Q: The target is a GRF-type domain-containing protein from Triticum (wheat), possibly just one domain of it: MVSWDDLPSSSGDDSVTSKAPATIFCEEWRGLAIDLPSFTCQHGTLCEKVVAFESVDTGRRFLTCAQKEVPSCNYVEWVDPEWPDVMKMSQARIWSMYEEETKQNLRQNVLNVEENLKILEEKKKLEKE

The starting design is an 81-residue minibinder: SLFLSENLSKEELKKRAKKAAALFFGIKFKIRAEYEGEFTESILKELRATIKLMSKKIDKMSKKNLRNALQIYEEAIEALQ

The two are predicted to dock like this:
């Protein structure tokens, strides 16, 4: 079975934490927040600029922990206001649907690999004397 | 009956879902531009990047989820107008 850590996925994203939103690379809103009032994370270091993705907050800019090593804190400081409720609800439905389909596809891929390995093992047994 | 989503090909559903998503995110980024007081080139670049990434996710959706996504975006767009 392929473990979570072995799957090709978006690099640099620890996606299983629920406190900090997933992010998207944005050329225009990135890097350390040097040009803003001093926002520091719980580590006391300057935050980085990121854009939320794959959540109800998709498209909102925020400041977060710039530390790439464990432990990262889950500091979040929103720059943009919250979206209207209808947008948040619609996006939540889309992401939930997408996440469920992604989980089903991963589950099916694992089953396909297991079946192929079983078929190969059975062929080897039948090819014996 | 006229163009039921059940009769559309998967490729036509993708096209329509991408257009609906682009409009939805366009409205979202317009709200952000109004908060900042202008629609800058930076915001437009962020919008295009977001639409591109959402389009990639739409490309991976099943036909069933394409229909659902299209309906969800269309309902949201109507409610926002």
């Amino acid at each position: 079975m392929v473990s979570w850590d072995d799957l090709p996925s978006s690099s640099g994203d620890d996606s299983v934490t629920s406190k900090a939103p997933a992010t998207i690379f944005c050329e225009e809103w990135r890097g350390l927040a040097i040009d803003l009032p001093s926002f520091t994370c719980q580590h006391g270091t300057l935050c980085e600029k990121v854009v939320a993705f794959e959540s109800v907050d998709t498209g909102r800019r925020f400041l977060t922990c710039a530390q790439k090593e464990v432990p990262s804190c889950n500091y979040v400081e929103w720059v943009d206001p919250e979206w209207p409720d209808v947008m948040k609800m619609s996006q939540a439905r889309i992401w939930s649907m997408y996440e469920e389909e992604t989980k089903q596809n991963l589950r099916q891929n694992v089953l396909n690999v297991e079946e192929n390995l079983k078929i190969l093992e059975e062929k080897k047994k039948l090819e014996k004397e | 009956s006229l163009f039921l989503s059940e009769n559309l090909s998967k490729e036509e559903l993708k096209k329509r879902a991408k257009k609906a998503a682009a409009l939805f995110f366009g409205i979202k980024f317009k709200i952000r531009a109004e908060y900042e007081g202008e629609f800058t080139e930076s915001i437009l670049k962020e919008l295009r990047a977001t639409i591109k990434l959402m389009s990639k996710k739409i490309d991976k959706m099943s036909k069933k989820n394409l229909r659902n996504a299209l309906q969800i975006y269309e309902e949201a767009i109507e409610a926002l107008q």

Where does it sit?

A: Its three helices cover a helical stretch of the target from Val86 to Glu101, along with nearby loop and strand residues such as Phe53, Arg61, Asp80 and Trp83. All structures and binding effects here are computed, and none is measured.

Q: Call the best binder so far the template, and compare each mutant with it. What about p.Glu36Asp+p.Ile72Asp?

A: Binder Glu36 pairs with target Arg61, and Ile72 rests on target Ser90, Arg93 and Ile94. Predicted affinity falls. Asp36 keeps its salt bridge, while Asp72 gains one to Arg93 as binder Glu75 loses its own. Putting a charge against nonpolar Ile94 may contribute.

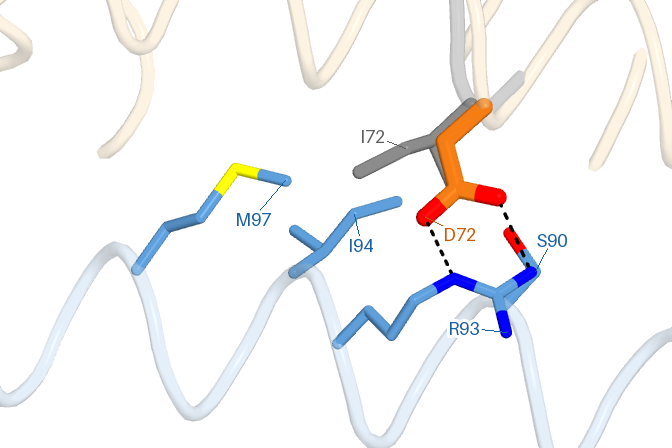
The site of p.Ile72Asp, with the old side chain gray, the new one orange, and target Ser90, Arg93, Ile94 and Met97 blue. Throughout, dashed lines are the polar contacts of just the one model drawn; the text goes by what most predictions agree on, which may be fewer bonds.

Q: And p.Glu46Lys+p.Met54Asn+p.Ser62Tyr+p.Tyr73Phe?

A: In order, the original residues touch target Cys26, Trp95, Glu101 and Ile94. The calculation strongly disfavors this mutant and finds no reliable pose. Losing Ser62's side-chain hydrogen bond or Met54's nonpolar contact could matter, but the effects cannot be separated.

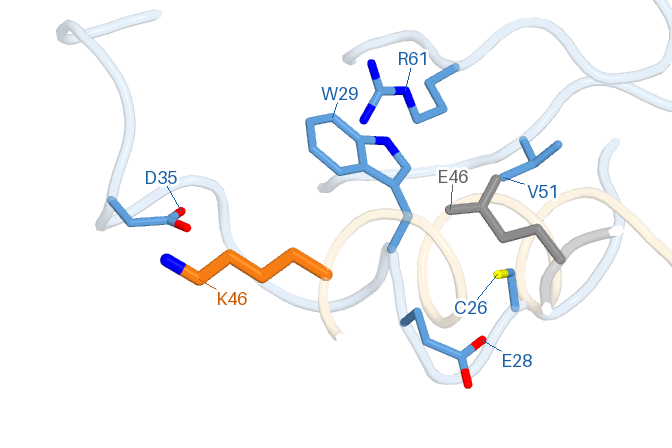
p.Glu46Lys overlaid on the template's pose, near target Cys26, Glu28 and Arg61.

Q: What does p.Met61Tyr do?

A: Met61, in a binder loop, lies against target Met97. Predicted affinity falls sharply, and the binder's placement becomes uncertain. A rigid aromatic ring probably fits poorly where flexible methionine can adapt.

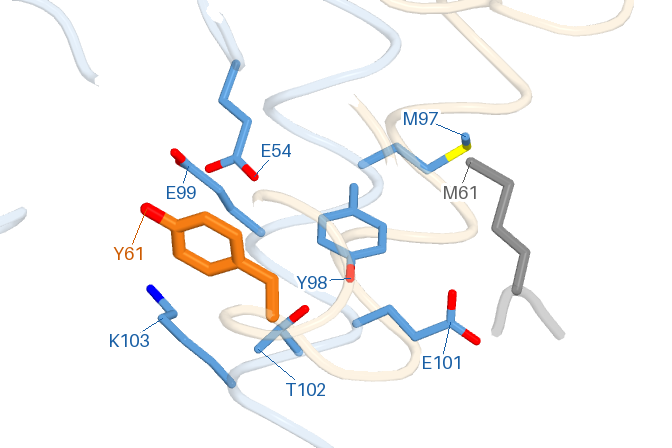
p.Met61Tyr overlaid on the template's pose, near target Met97, Tyr98 and Glu101.

Q: How does p.Phe24Leu+p.Phe29Arg+p.Glu46Phe+p.Asn65Asp fare?

A: Phe24 contacts target Met87 and Ser90, Phe29 meets Gly59, Glu46 meets Cys26, and Asn65 hydrogen-bonds to Glu101. The mutant is predicted to bind far worse, with no dependable pose. One possible cause is repulsion between Asp65 and target Glu101.

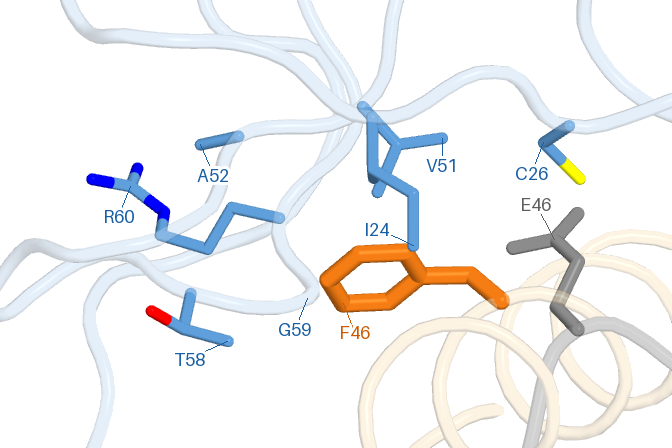
p.Glu46Phe overlaid on the template's pose, near target Ile24, Cys26 and Val51.

Q: What about p.Ala69Lys?

A: Ala69 only grazes target Ile94 and Met97. The replacement is predicted to weaken binding greatly, and no clear pose emerges. A long, charged side chain probably cannot fit into this nonpolar gap.

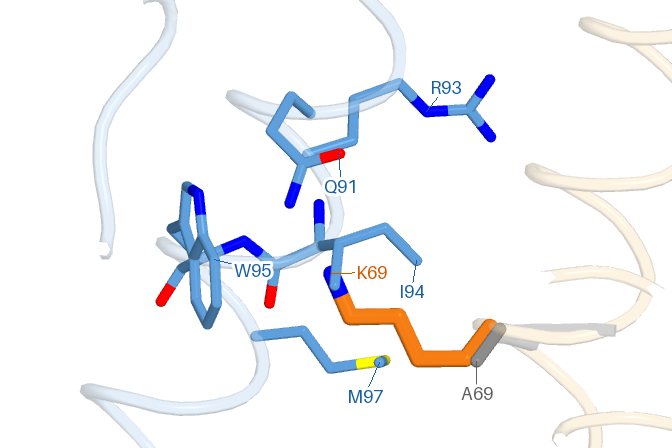
p.Ala69Lys overlaid on the template's pose, near target Arg93, Ile94 and Met97.

Q: And p.Ile31Ala?

A: Ile31 nestles against target Trp83, Pro84 and Met87. Predicted affinity is essentially unchanged, so the template stays. Ala31 makes no lasting contact, while binder Tyr73 gains a hydrogen bond to target Gln91. Either that compensates or Ile31 contributes little.

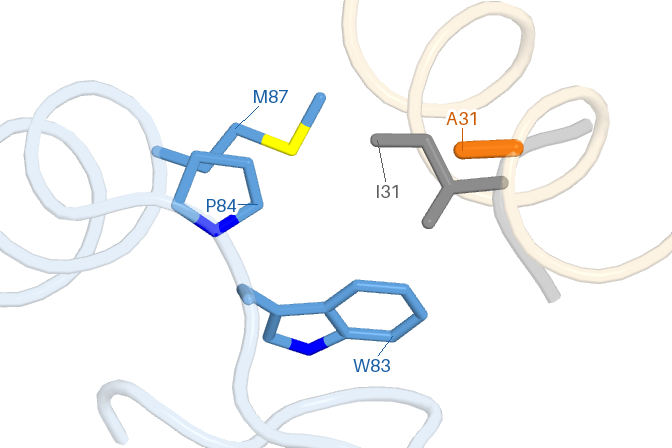
p.Ile31Ala beside target Trp83, Pro84 and Met87.

Q: What happens with p.Lys28Trp+p.Lys60Val+p.Met61Leu+p.Ser62His?

A: Lys28 hydrogen-bonds to the backbone of target Thr58 and leans on Trp83 and Met87. Lys60 skims target Tyr98 and Glu101, Met61 touches Met97, and Ser62 bonds to Glu101. Predicted affinity falls steeply, without a trustworthy pose. Crowding by tryptophan and disruption of the binder loop are both plausible.

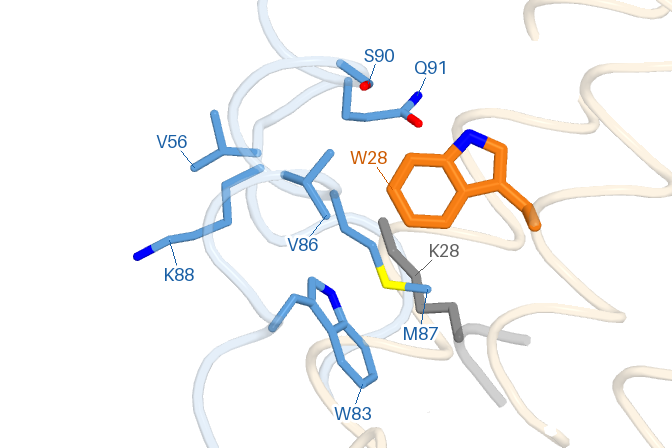
p.Lys28Trp overlaid on the template's pose, near target Trp83, Met87 and Gln91.

Q: What about p.Arg32Ile?

A: Arg32 forms a salt bridge with target Asp80 and a hydrogen bond to the Gly59 backbone, close to the like-charged Arg61. The replacement is predicted to strengthen binding, and this mutant becomes the template. Ile32 sits on target Asp80 and Pro81, while binder Lys28 takes over both polar interactions. The gain probably comes from removing repulsion while keeping those partners satisfied.

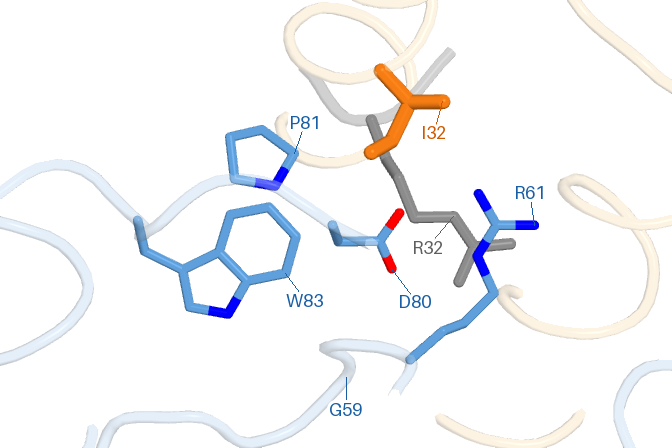
p.Arg32Ile among target Gly59, Arg61, Asp80, Pro81 and Trp83.

Q: And p.Phe24Ile+p.Lys60Tyr+p.Asn68His+p.Leu80Phe?

A: Phe24 covers target Met87, Ser90 and Gln91, Lys60 brushes Tyr98, Asn68 meets Met97, and Leu80 touches Pro84, Val86 and Met87. This mutant is predicted to bind worse. His68 keeps its contact and Tyr60 has no steady one, while Ile24 hardly reaches the target and Phe80 loses Met87. Thinner packing around target Met87 may explain it.

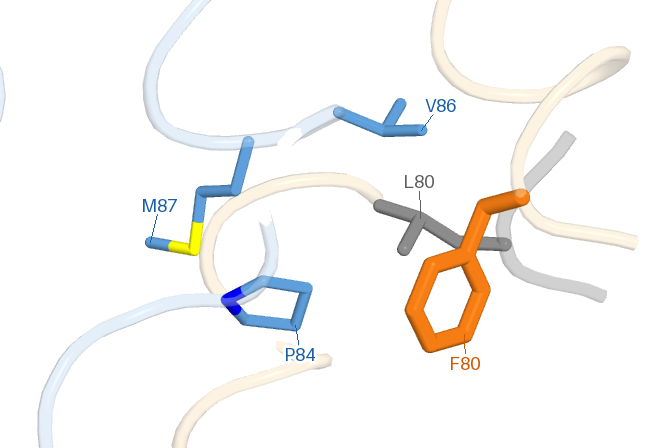
p.Leu80Phe beside target Pro84, Val86 and Met87.

Q: How does p.Leu53Gly+p.Gln71His fare?

A: Leu53 lies on target Ile24 and Phe53, and Gln71 has no stable partner. Predicted affinity rises, and both replacements enter the template. Gly53 scarcely touches those residues, His71 still has no partner, and binder Thr50 now meets target Gly59. Less bulk might let the helix settle closer, but the contacts give no clear explanation.

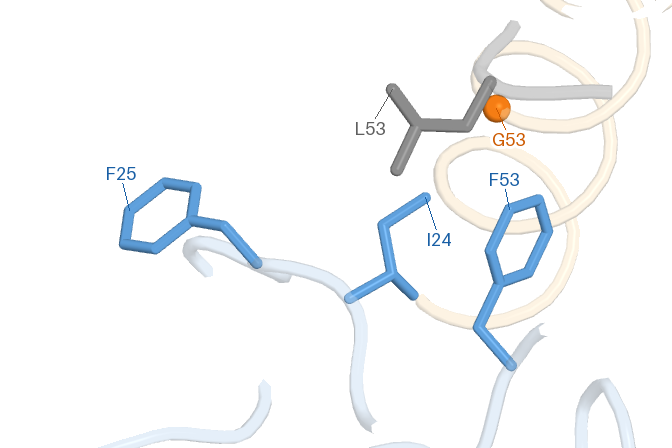
p.Leu53Gly beside target Ile24, Phe25 and Phe53.

Q: What about p.Lys28Tyr+p.Ile32Asn+p.Ser62His+p.Ala76Leu?

A: Lys28 bonds to target Gly59 and Asp80, Ile32 touches Asp80 and Pro81, Ser62 bonds to Glu101, and Ala76 grazes Val86 and Ser90. The combination is heavily disfavored by the calculation and has no settled pose. Like an earlier mutant, it puts rings at binder positions 28 and 62, where space may be limited.

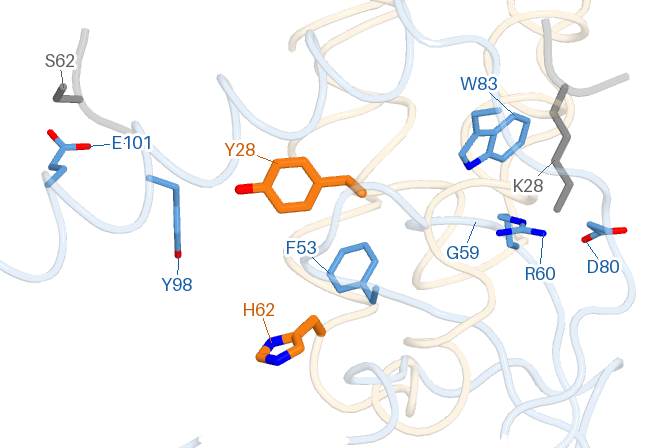
p.Lys28Tyr and p.Ser62His overlaid on the template's pose, near target Gly59, Asp80, Trp83 and Glu101.

Q: And p.Lys28Glu+p.Tyr35His+p.Ser42Lys+p.Lys57Arg?

A: Lys28 holds target Gly59 and Asp80, Tyr35 has no steady contact in this template, and Ser42 hydrogen-bonds to Arg61. Lys57 pairs with target Glu54 amid Phe53, Trp95 and Tyr98. The mutant is predicted to bind better, and all four replacements carry forward.

Binder Glu28 hydrogen-bonds to target Trp83 and Gln91, His35 rests on Pro81, Lys42 brushes target Glu28, and Arg57 keeps the lysine's partners. Binder Glu36 also regains its salt bridge to Arg61. The new polar bonds may help, though no replacement can be credited individually.

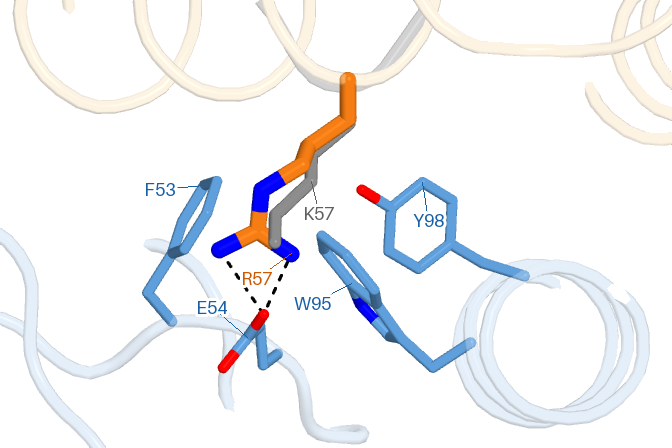
p.Lys57Arg among target Phe53, Glu54, Trp95 and Tyr98.

Q: What does p.Glu6Lys+p.Glu46Met do?

A: Glu6 has no regular target contact. Glu46 now touches target Cys26, Glu28 and Trp29 and pairs with Arg61. Predicted affinity holds level, and the template stays. Lys6 finds no partner, and Met46 lies against Cys26 and Arg61, so packing may substitute for the salt bridge.

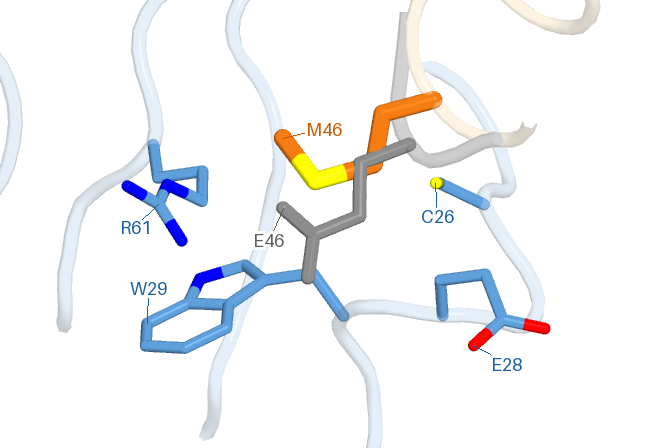
p.Glu46Met beside target Cys26, Glu28, Trp29 and Arg61.

Q: And p.Glu46Met+p.Ala69Val?

A: Glu46 again starts out paired with target Arg61, and Ala69 skims Ile94 and Met97. The calculation shows no real preference, so neither is kept. Met46 touches target Cys26, Glu28 and Arg61, and Val69 meets Ile94. That gap seems to admit a small nonpolar group, unlike lysine.

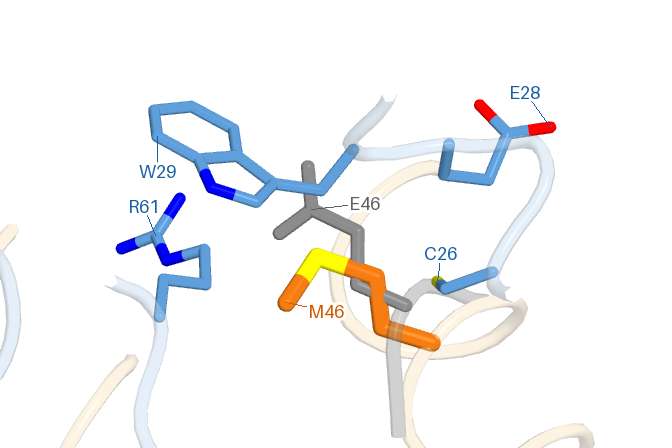
p.Glu46Met with target Cys26, Glu28, Trp29 and Arg61 around it.

Q: What about p.Asn65Asp+p.Ala69Val+p.Ile72Val+p.Leu80Phe?

A: Asn65 bonds to target Glu101, Ala69 and Ile72 flank Ile94, and Leu80 touches Pro84, Val86 and Met87. Predicted affinity falls a long way, and the pose is unresolved. Val69 is tolerated in the previous mutant, so suspicion rests more on the others, including Asp65 facing an acid.

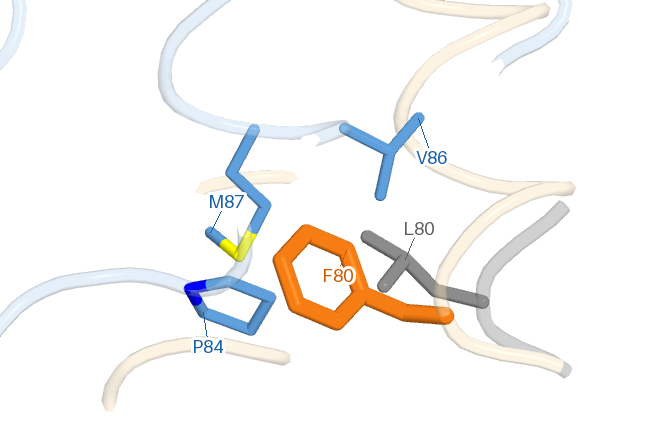
p.Leu80Phe overlaid on the template's pose, near target Pro84, Val86 and Met87.

Q: How does p.Ala79Glu fare?

A: Ala79 lightly touches target Val86. Predicted binding stays about the same, and alanine is retained. Glu79 leans on Val86 but gains no charged partner, which may explain the lack of benefit.

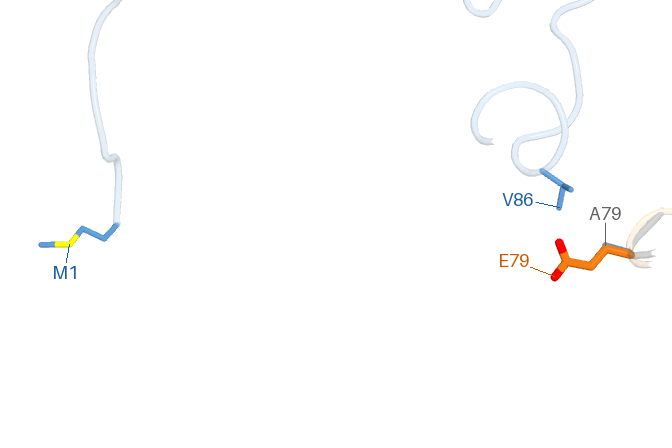
p.Ala79Glu near target Met1 and Val86.

Q: And p.Leu44Glu+p.Glu46Met?

A: Leu44 makes no consistent contact, while Glu46 pairs with target Arg61. Predicted affinity shows no appreciable change, leaving the template in place. Glu44 stays unengaged, and Met46 meets target Cys26, Val51 and Arg61. This salt bridge again looks replaceable.

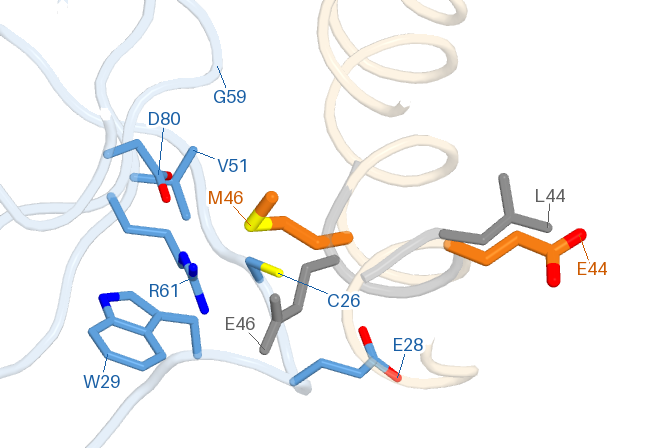
p.Leu44Glu and p.Glu46Met near target Cys26, Val51 and Arg61.

Q: What happens with p.Arg57Gln+p.Ile72Met?

A: Arg57 pairs with target Glu54 among aromatic rings, and Ile72 rests on Ser90, Arg93 and Ile94. The pair is predicted to weaken binding severely, with no credible pose. Glutamine lacks the charge that lysine and arginine offer Glu54, a plausible cause, although Met72 may also fit badly.

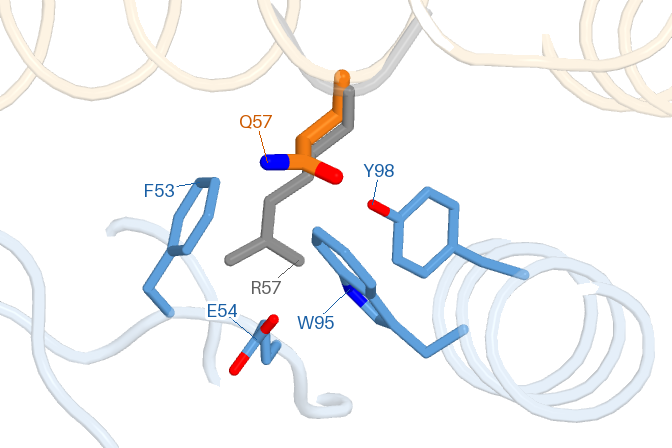
p.Arg57Gln overlaid on the template's pose, among target Phe53, Glu54, Trp95 and Tyr98.

Q: What about p.Phe24Val+p.Ile31Val+p.Glu75Leu+p.Ala76Glu?

A: Phe24 and Ile31 both contact target Met87, Glu75 has no steady partner, and Ala76 grazes Val86 and Ser90. This mutant is predicted to bind much worse and cannot be placed reliably. Since position 31 tolerates alanine in an earlier template, losing Phe24's ring or crowding position 76 seems a likelier cause.

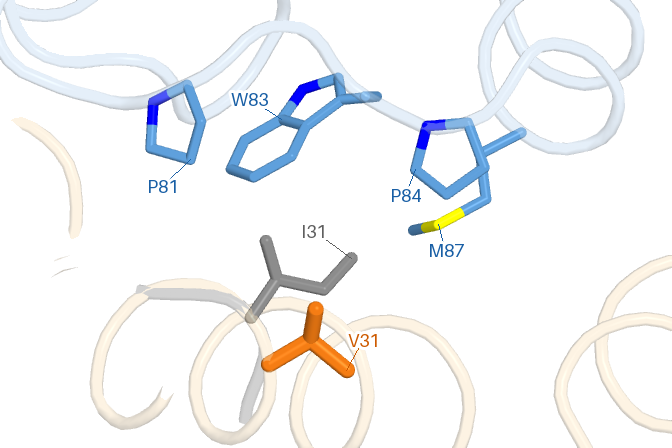
p.Ile31Val overlaid on the template's pose, near target Trp83, Pro84 and Met87.

Q: Which design comes out best?

A: The template carrying p.Lys28Glu+p.Arg32Ile+p.Tyr35His+p.Ser42Lys+p.Leu53Gly+p.Lys57Arg+p.Gln71His. It is predicted to bind far better than the starting design, with a confidently modelled interface.

Its sequence is: SLFLSENLSKEELKKRAKKAAALFFGIEFKIIAEHEGEFTEKILKELRATIKGMSKRIDKMSKKNLRNALHIYEEAIEALQ

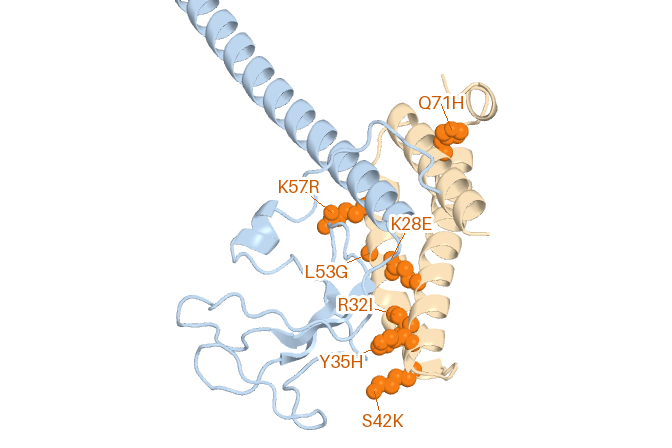
The whole final complex, with the target pale blue, the binder pale orange, and side chains that differ from the start as orange spheres.

Q: What does this target want from a binder?

A: The predictions favor nonpolar packing along the target's helical stretch: binder Phe24 and Leu80 at Met87, Ile72 at Ile94, and flexible Met61 at Met97, with a small residue at position 69. They also favor a positive side chain at binder position 57 for target Glu54, and neutral hydrogen-bond donors at 62 and 65 for Glu101. Near target Asp80 and Arg61, isoleucine is preferred to arginine at binder position 32, and the best design has Glu28 bonding to target Trp83 and Gln91. Binder positions 31, 46 and 79 allow some variation.

The clearest things to avoid are tyrosine at binder position 61 and lysine at 69. Aromatic rings at 28 or 62, an acid at 65, and smaller residues at 24 also appear disfavored, but that evidence comes only from combined replacements.